Our target is a bacterial Cupin 2 conserved barrel domain-containing protein.

Here is the target sequence: MIITRLYNDEKGESHFTDIEVEIFDSGNIGKLSEKFPVNEIIFRETSGDYYYDFHNAPQRQFIILLEGEIQIETSLGEVRNFKAGEVLLVEDTEGKGHKTKSVDGKLRRSIFVTLGDNDVKIE

And here is our starting nanobody, numbered sequentially along the chain: QVQLQESGGGLVQAGGSLRLSCAASGSISSIHRMGWYRQAPGKQRELVAAIYSKGSTFYANSVKGRFTISRDNAANTVYLQMNSLKPEDTAVYYCNVMLIIGGPYIEQYWGQGTQVTVSS

A model of the two together, with the target as the first chain:
């Protein structure tokens, strides 16, 4: 299962990378990943005209998009759009950060799953 | 809700030093980052230095070894010690504070800016 990771390098620039979350055959229940410890789940609605200039992620967190489309721009100007059904791992907690804006004028619905102090690798 | 008071800018000869300070007041919640940006005429605003709640720091390559960022947590004040100043450091310097709001959110506040002019 492919998810998008947003992170900062040691020079403070933010970047996208795609990561594969390994899923394993688990018989009749389908394919499952390893368990990842998490901290909190937060439900969010955001207006369709949302824009936020360069900012950090406050912590390592997943963003699960349920409805709406957003655009994220990195510090070096790379732009990606994300829509319903996509999962992001946002980890640019230091450095120059990223921009986020709504791009379809519709209400955005999303779930945040925070990693807190968990030192877990998502690979 | 948060006000930033900057001070310490001015005119200085190349090789000189200045110390910027920025005091944050108002509804101060969980601070993620305090930092300094600069913008010279006709150029994009750039992040110069930052100090994070965990104590880590960031410096732009152009200022490493010359600038030192520090924080007084009790006073919610961030400082930028600028040594060995060069004419290319001439810019308006802006204080920036990032607060964590409701777990997944960052809220930002900006100072009005203080001019730093380095003469050759």
């Amino acid at each position: 299962m492919i998810i998008t990771r947003l992170y900062n390098d040691e020079k403070g620039e933010s970047h996208f990378t795609d990561i594969e979350v390994e899923i394993f055959d688990s018989g009749n229940i389908g394919k499952l990943s390893e368990k990842f410890p998490v901290n909190e789940i937060i439900f969010r609605e955001t207006s369709g005209d949302y824009y936020y200039d360069f900012h950090n992620a406050p912590q390592r967190q997943f963003i699960i998009l349920l409805e709406g489309e957003i655009q994220i721009e990195t510090s070096l100007g790379e732009v990606r759009n994300f829509k319903a059904g996509e999962v992001l791992l946002v980890e640019d907690t230091e450095g120059k950060g990223h921009k986020t804006k709504s791009v379809d004028g519709k209400l955005r619905r999303s779930i945040f799953v925070t990693l807190g102090d968990n030192d877990v690798k998502i690979e | 809700q948060v006000q930033l008071q900057e001070s310490g800018g001015g005119l200085v000869q190349a090789g000189g030093s200045l110390r910027l300070s920025c005091a944050a007041s108002g509804s101060i919640s969980s601070i993620h980052r305090m930092g300094w940006y600069r913008q010279a005429p006709g150029k994009q605003r750039e992040l110069v230095a930052a100090i994070y709640s965990k104590g880590s720091t960031f410096y732009a390559n152009s200022v490493k070894g010359r600038f030192t960022i520090s924080r007084d947590n009790a006073a919610n004040t961030v400082y930028l010690q600028m040594n060995s100043l060069k004419p290319e450091d001439t810019a308006v310097y802006y204080c920036n504070v990032m607060l964590i709001i409701g777990g997944p959110y960052i809220e930002q506040y900006w100072g009005q800016g203080t001019q730093v002019t380095v003469s050759s």

Every structure and binding effect we discuss is computed rather than measured.

## Mutant 1: F58->D

We begin in the binder's framework with F58->D, and predicted binding ends up worse. The phenylalanine rests against G12 in a target loop, where the lack of a side chain leaves backbone available to a flat ring. Aspartate is short and charged, so it probably cannot cover that surface, though we have no reliable model of this complex to check.

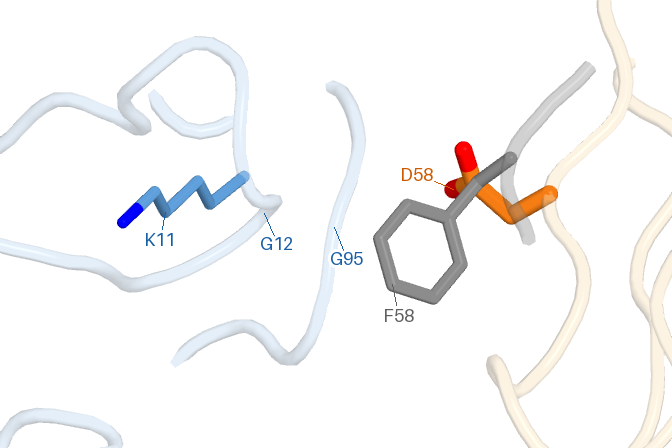
Here is F58->D near target K11, G12 and G95, with the old side chain gray, the new one orange and the target's residues blue. Throughout, dashed lines are the polar contacts of just the one model drawn; the text counts only contacts that most of the models share.

## Mutant 2: S56->P

The S56->P mutant, in CDR2, is predicted to bind far less tightly than the starting design. The serine hydrogen-bonds to target E94. Proline has no hydroxyl to offer and restricts the backbone; either could matter, but the prediction leaves the binder's placement uncertain.

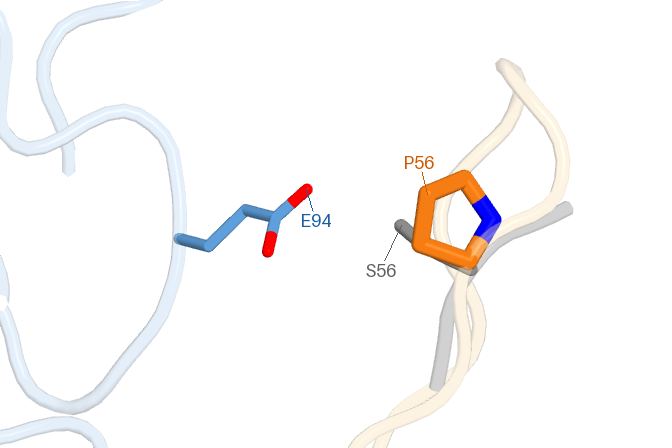
We see S56->P beside target E94.

## Mutant 3: F58->K

Carrying F58->K, the nanobody is expected to be a much weaker binder. No trustworthy binding arrangement emerges. Since both charges have now fared poorly here, the likely problem is losing the ring that lies against target G12.

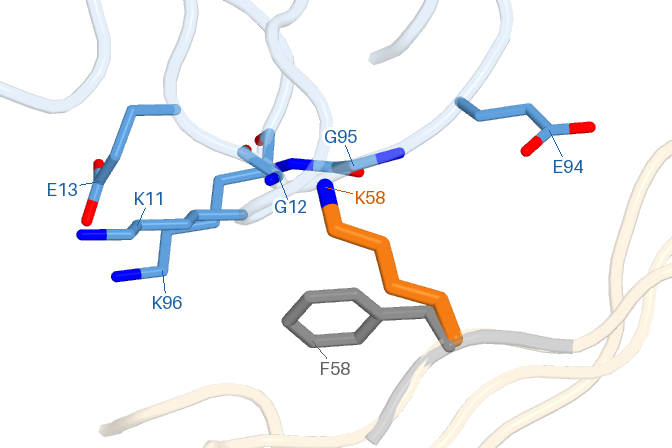
F58->K is laid onto the earlier design's pose, among target K11, G12, E13 and E94 to K96.

## Mutant 4: G103->N

As for G103->N, in CDR3, modelled binding gets worse. The glycine backbone hydrogen-bonds to target Q59, whereas asparagine only grazes target I42. Next door, binder P104 loses its backbone bond to target Q61, suggesting that a side chain this large displaces the loop.

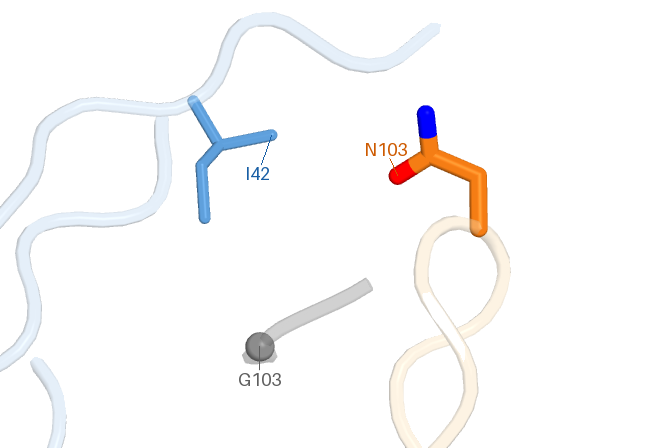
G103->N appears near target I42, with the old binder laid onto the new pose.

## Mutant 5: Y52->H

The Y52->H mutant, in the binder's CDR2, has far lower predicted affinity. The tyrosine lies against target E94 and hydrogen-bonds to the backbone of target G95. Histidine may be too short to do both jobs, although we cannot place this mutant with confidence.

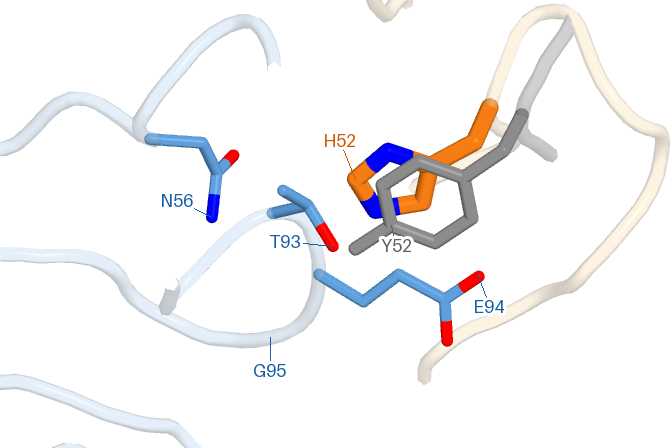
This view shows binder Y52->H with target N56, T93, E94 and G95.

## Mutant 6: P104->L

With P104->L in CDR3, the prediction is a weaker binder. Proline sits against the hydrophobic target strand residues I42 and F112, and its backbone bonds to target Q61. Leucine keeps the hydrophobic contacts and reaches target R44, but loses that bond. Binder M98 and Y105 also come away from target N56 and R44, respectively. Perhaps proline's rigidity holds the surrounding loop in position.

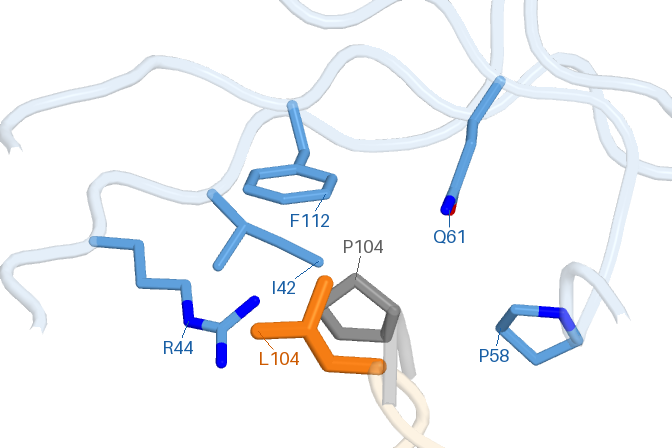
P104->L is shown among target I42, R44, P58, Q61 and F112.

## Mutant 7: H32->T/R33->Q

When we take H32->T/R33->Q together in CDR1, computed binding ends up far worse. The histidine touches target N56, P58 and T93 and bonds to the T93 backbone, while the arginine only brushes target N56 and G95. With two changes and no dependable structure, we cannot assign the loss to either.

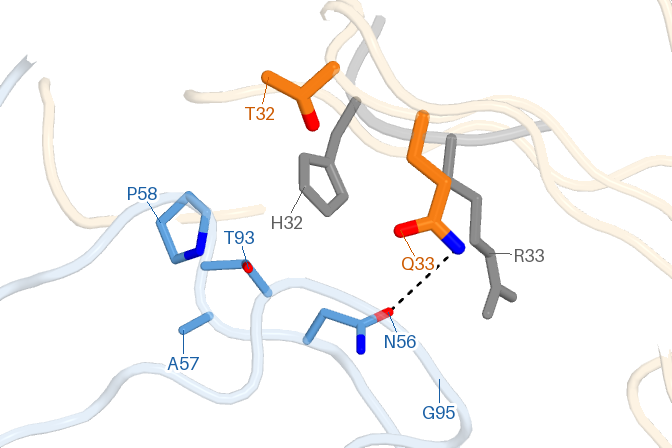
Here is H32->T/R33->Q with target N56, A57, P58, T93 and G95.

## Mutant 8: R33->W

The R33->W mutant is predicted to hold the target much less tightly. Arginine's contacts with target N56 and G95 are light, but that need not mean there is spare room. A broad, rigid tryptophan may crowd these loops, though the model settles on no clear arrangement.

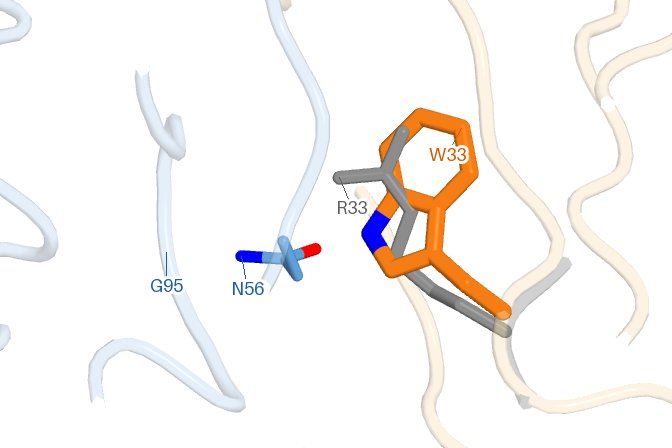
We see R33->W near target N56 and G95.

## Mutant 9: F58->E

Carrying F58->E, the binder is expected to be far weaker than the starting design, still our best so far. Again the ring against target G12 is gone, and a flexible, charged chain seems a poor substitute. The complex is too uncertain to tell us why glutamate costs more than aspartate.

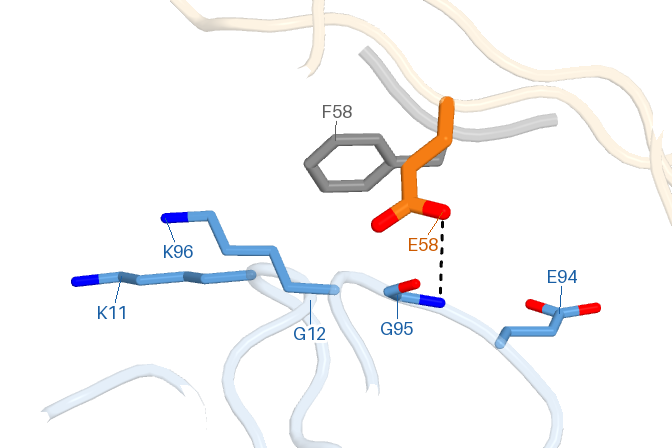
F58->E appears with target K11, G12, E94, G95 and K96.

## Mutant 10: R33->K

As for R33->K, predicted binding improves, and we carry this change forward. Where arginine only skims the target, lysine hydrogen-bonds to target N56. It keeps the positive charge in a smaller tip, which may fit where bulkier groups cannot. In the framework, binder L47 gains contact with target G95, and binder F58 with target K11. The gain comes despite losses in CDR3, including the bond from binder P104 to target Q61 and the contact of binder Y105 with target R44.

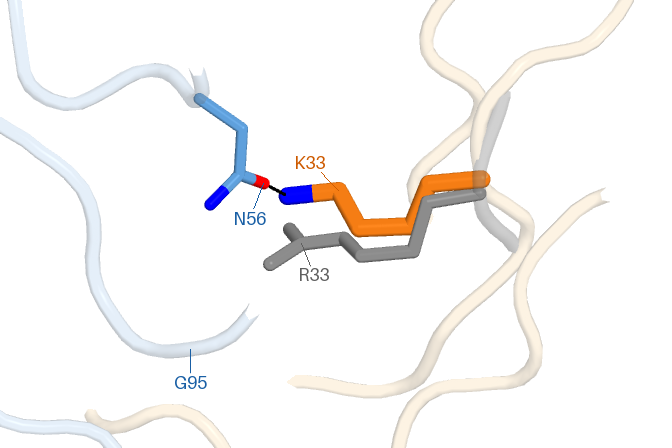
This view shows R33->K with target N56 and G95.

## Mutant 11: H32->F

The H32->F mutant is modelled as binding less tightly than the best design so far, which now carries K33. There, histidine rests on target T93 and bonds to its backbone. Phenylalanine instead lies against target N56 and P58, and binder M98 loses contact with target N56. A ring alone seems insufficient here, probably because the hydrogen bond needs histidine's nitrogen.

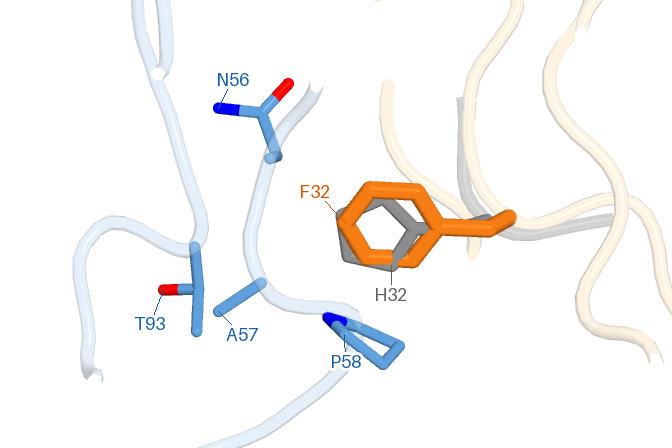
H32->F is shown beside target N56, A57, P58 and T93.

## Mutant 12: P104->L

With P104->L, this time alongside K33, the nanobody is again a weaker binder in the prediction. Both residues contact target I42 and F112. Binder I106 gains a backbone bond to target Y52, but binder K33 loses its bond to target N56, and binder H32 its packing against target T93. Replacing proline may therefore alter how the whole nanobody sits.

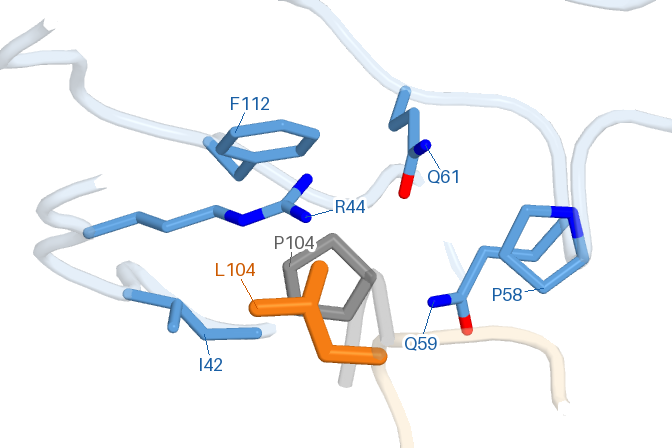
Here is P104->L among target I42, R44, P58, Q59, Q61 and F112.

## Mutant 13: I106->T

Turning to I106->T in CDR3, computed binding ends up better, and we keep it along with K33. Isoleucine leans on target Y52, H55 and P58. Threonine retains the P58 contact and hydrogen-bonds to target Y52 through both backbone and side chain. Its methyl and hydroxyl seem well matched to this partly polar loop surface. Nearby, binder Y105 regains contact with target R44, while binder Q108 gives up its backbone bond to target Y52.

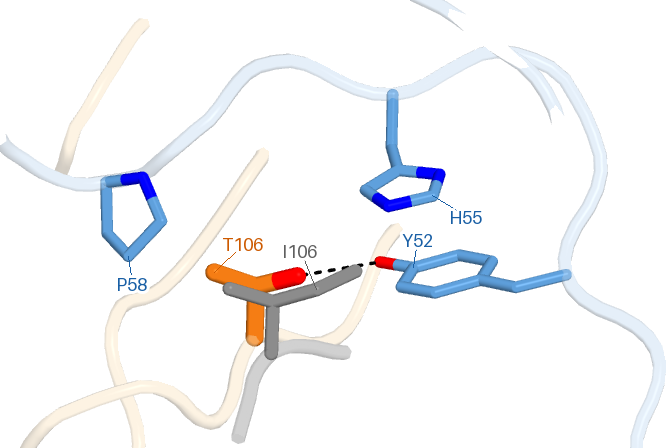
We see I106->T with target Y52, H55 and P58.

## Mutant 14: G103->A/Y105->F

The G103->A/Y105->F mutant is predicted to bind more tightly than the best design so far, so both CDR3 changes stay. By this stage, glycine only brushes target P58 and Q59. Alanine restores the backbone bond to Q59, and binder P104 bonds to target Q61 again. Phenylalanine keeps tyrosine's contact with target R44 and adds target I42 and F112. Alanine may steady the loop without asparagine's bulk, and a ring without a hydroxyl may suit the hydrophobic patch, but we cannot separate their contributions.

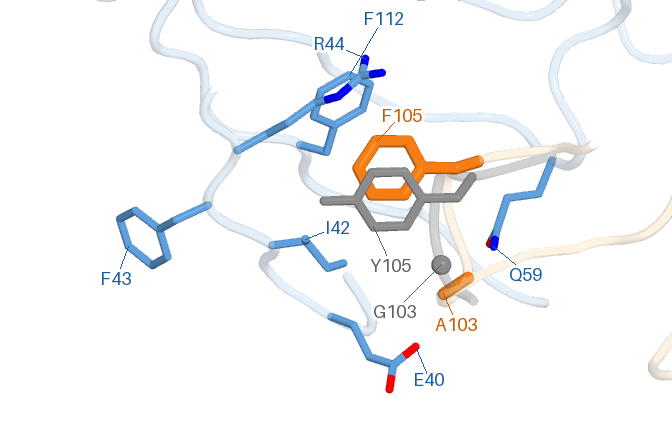
G103->A/Y105->F appears with target E40, I42, F43, R44, Q59 and F112.

## Mutant 15: F58->I

Carrying F58->I, the binder is expected to be far weaker than the best design so far. Phenylalanine covers target K11 and G12, while isoleucine touches target E94 instead. Binder L47 loses contact with target G95, and binder Q108 with target Y52. So being hydrophobic is apparently not enough; the flat shape seems to matter.

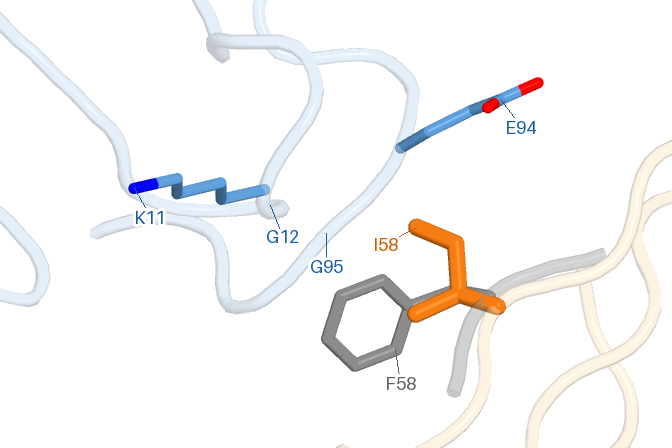
This view shows F58->I with target K11, G12, E94 and G95.

## Mutant 16: P104->V

As for P104->V, modelled binding comes out worse. Valine keeps the contacts with target I42 and F112 and the backbone bond to target Q61. Elsewhere, binder K33 and T106 gain bonds to the target backbone, but binder F105 leaves target I42 and binder T106 loses its backbone bond to target Y52. These mixed shifts do not clearly explain the result, though it fits a preference for proline's constrained backbone.

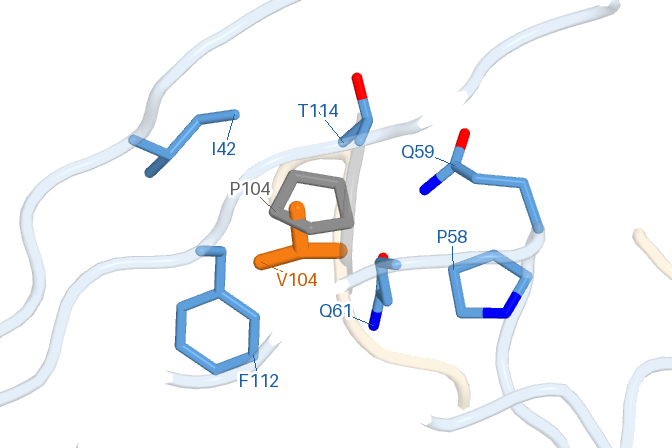
P104->V is shown among target I42, P58, Q59, Q61, F112 and T114.

## Mutant 17: F58->Y

The F58->Y mutant is predicted to bind about as tightly as the best design so far, and we keep phenylalanine. Tyrosine still lies against target G12, although the contact with target K11 goes. It is the only tolerated replacement we have seen here, which supports a need for an aromatic ring.

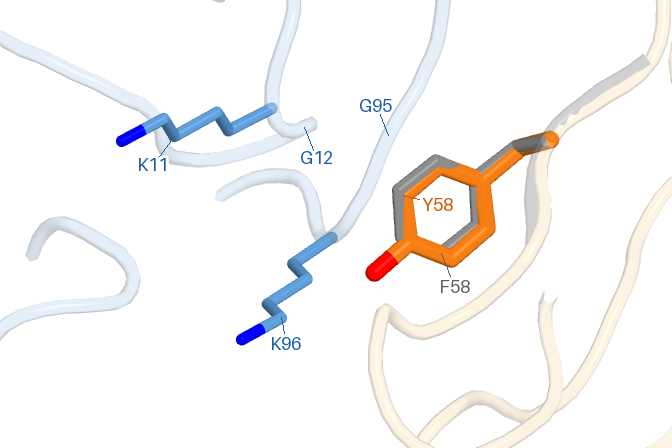
Here is F58->Y beside target K11, G12, G95 and K96.

## What this target wants

Our best design overall is mutant 14, carrying R33->K/G103->A/Y105->F/I106->T. Its predicted binding is far better than the starting design's, and its interface is modelled with confidence.

Here is its sequence: QVQLQESGGGLVQAGGSLRLSCAASGSISSIHKMGWYRQAPGKQRELVAAIYSKGSTFYANSVKGRFTISRDNAANTVYLQMNSLKPEDTAVYYCNVMLIIGAPFTEQYWGQGTQVTVSS

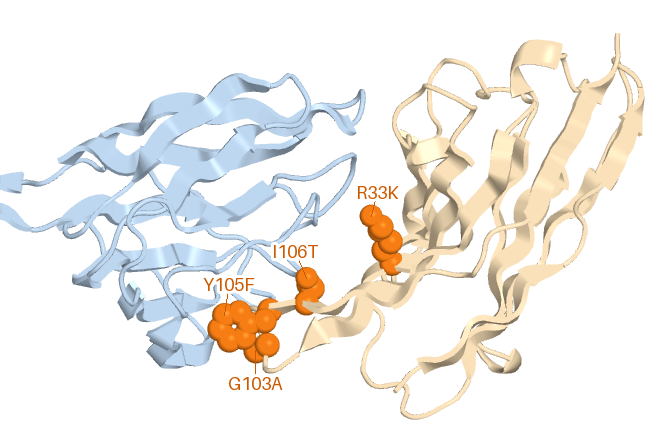
We see the whole final complex, target pale blue and binder pale orange, with side chains that differ from the start as orange spheres.

Against the target's strands, the predictions favor a well-shaped, hydrophobic CDR3. Binder P104 and F105 cover target I42 and F112, while the backbone at binder positions 103 and 104 bonds to target Q59 and Q61. Remember that the small A103 and the aromatic F105 are supported only as a pair.

Against the target's loops, they favor well-placed hydrogen bonds: binder H32 to the backbone of target T93, binder K33 to target N56, binder Y52 to the backbone of target G95, binder S56 to target E94, and binder T106 to target Y52. They also favor phenylalanine or tyrosine at framework position 58, lying on target G12.

On the binder, they argue against charged or branched aliphatic residues at 58, tryptophan at 33, asparagine at 103, and leucine or valine in place of P104. They also disfavor giving up the original hydrogen-bonding side chains at 32, 52 and 56. The predicted gains come from modest changes that refine the fit while leaving those anchors in place.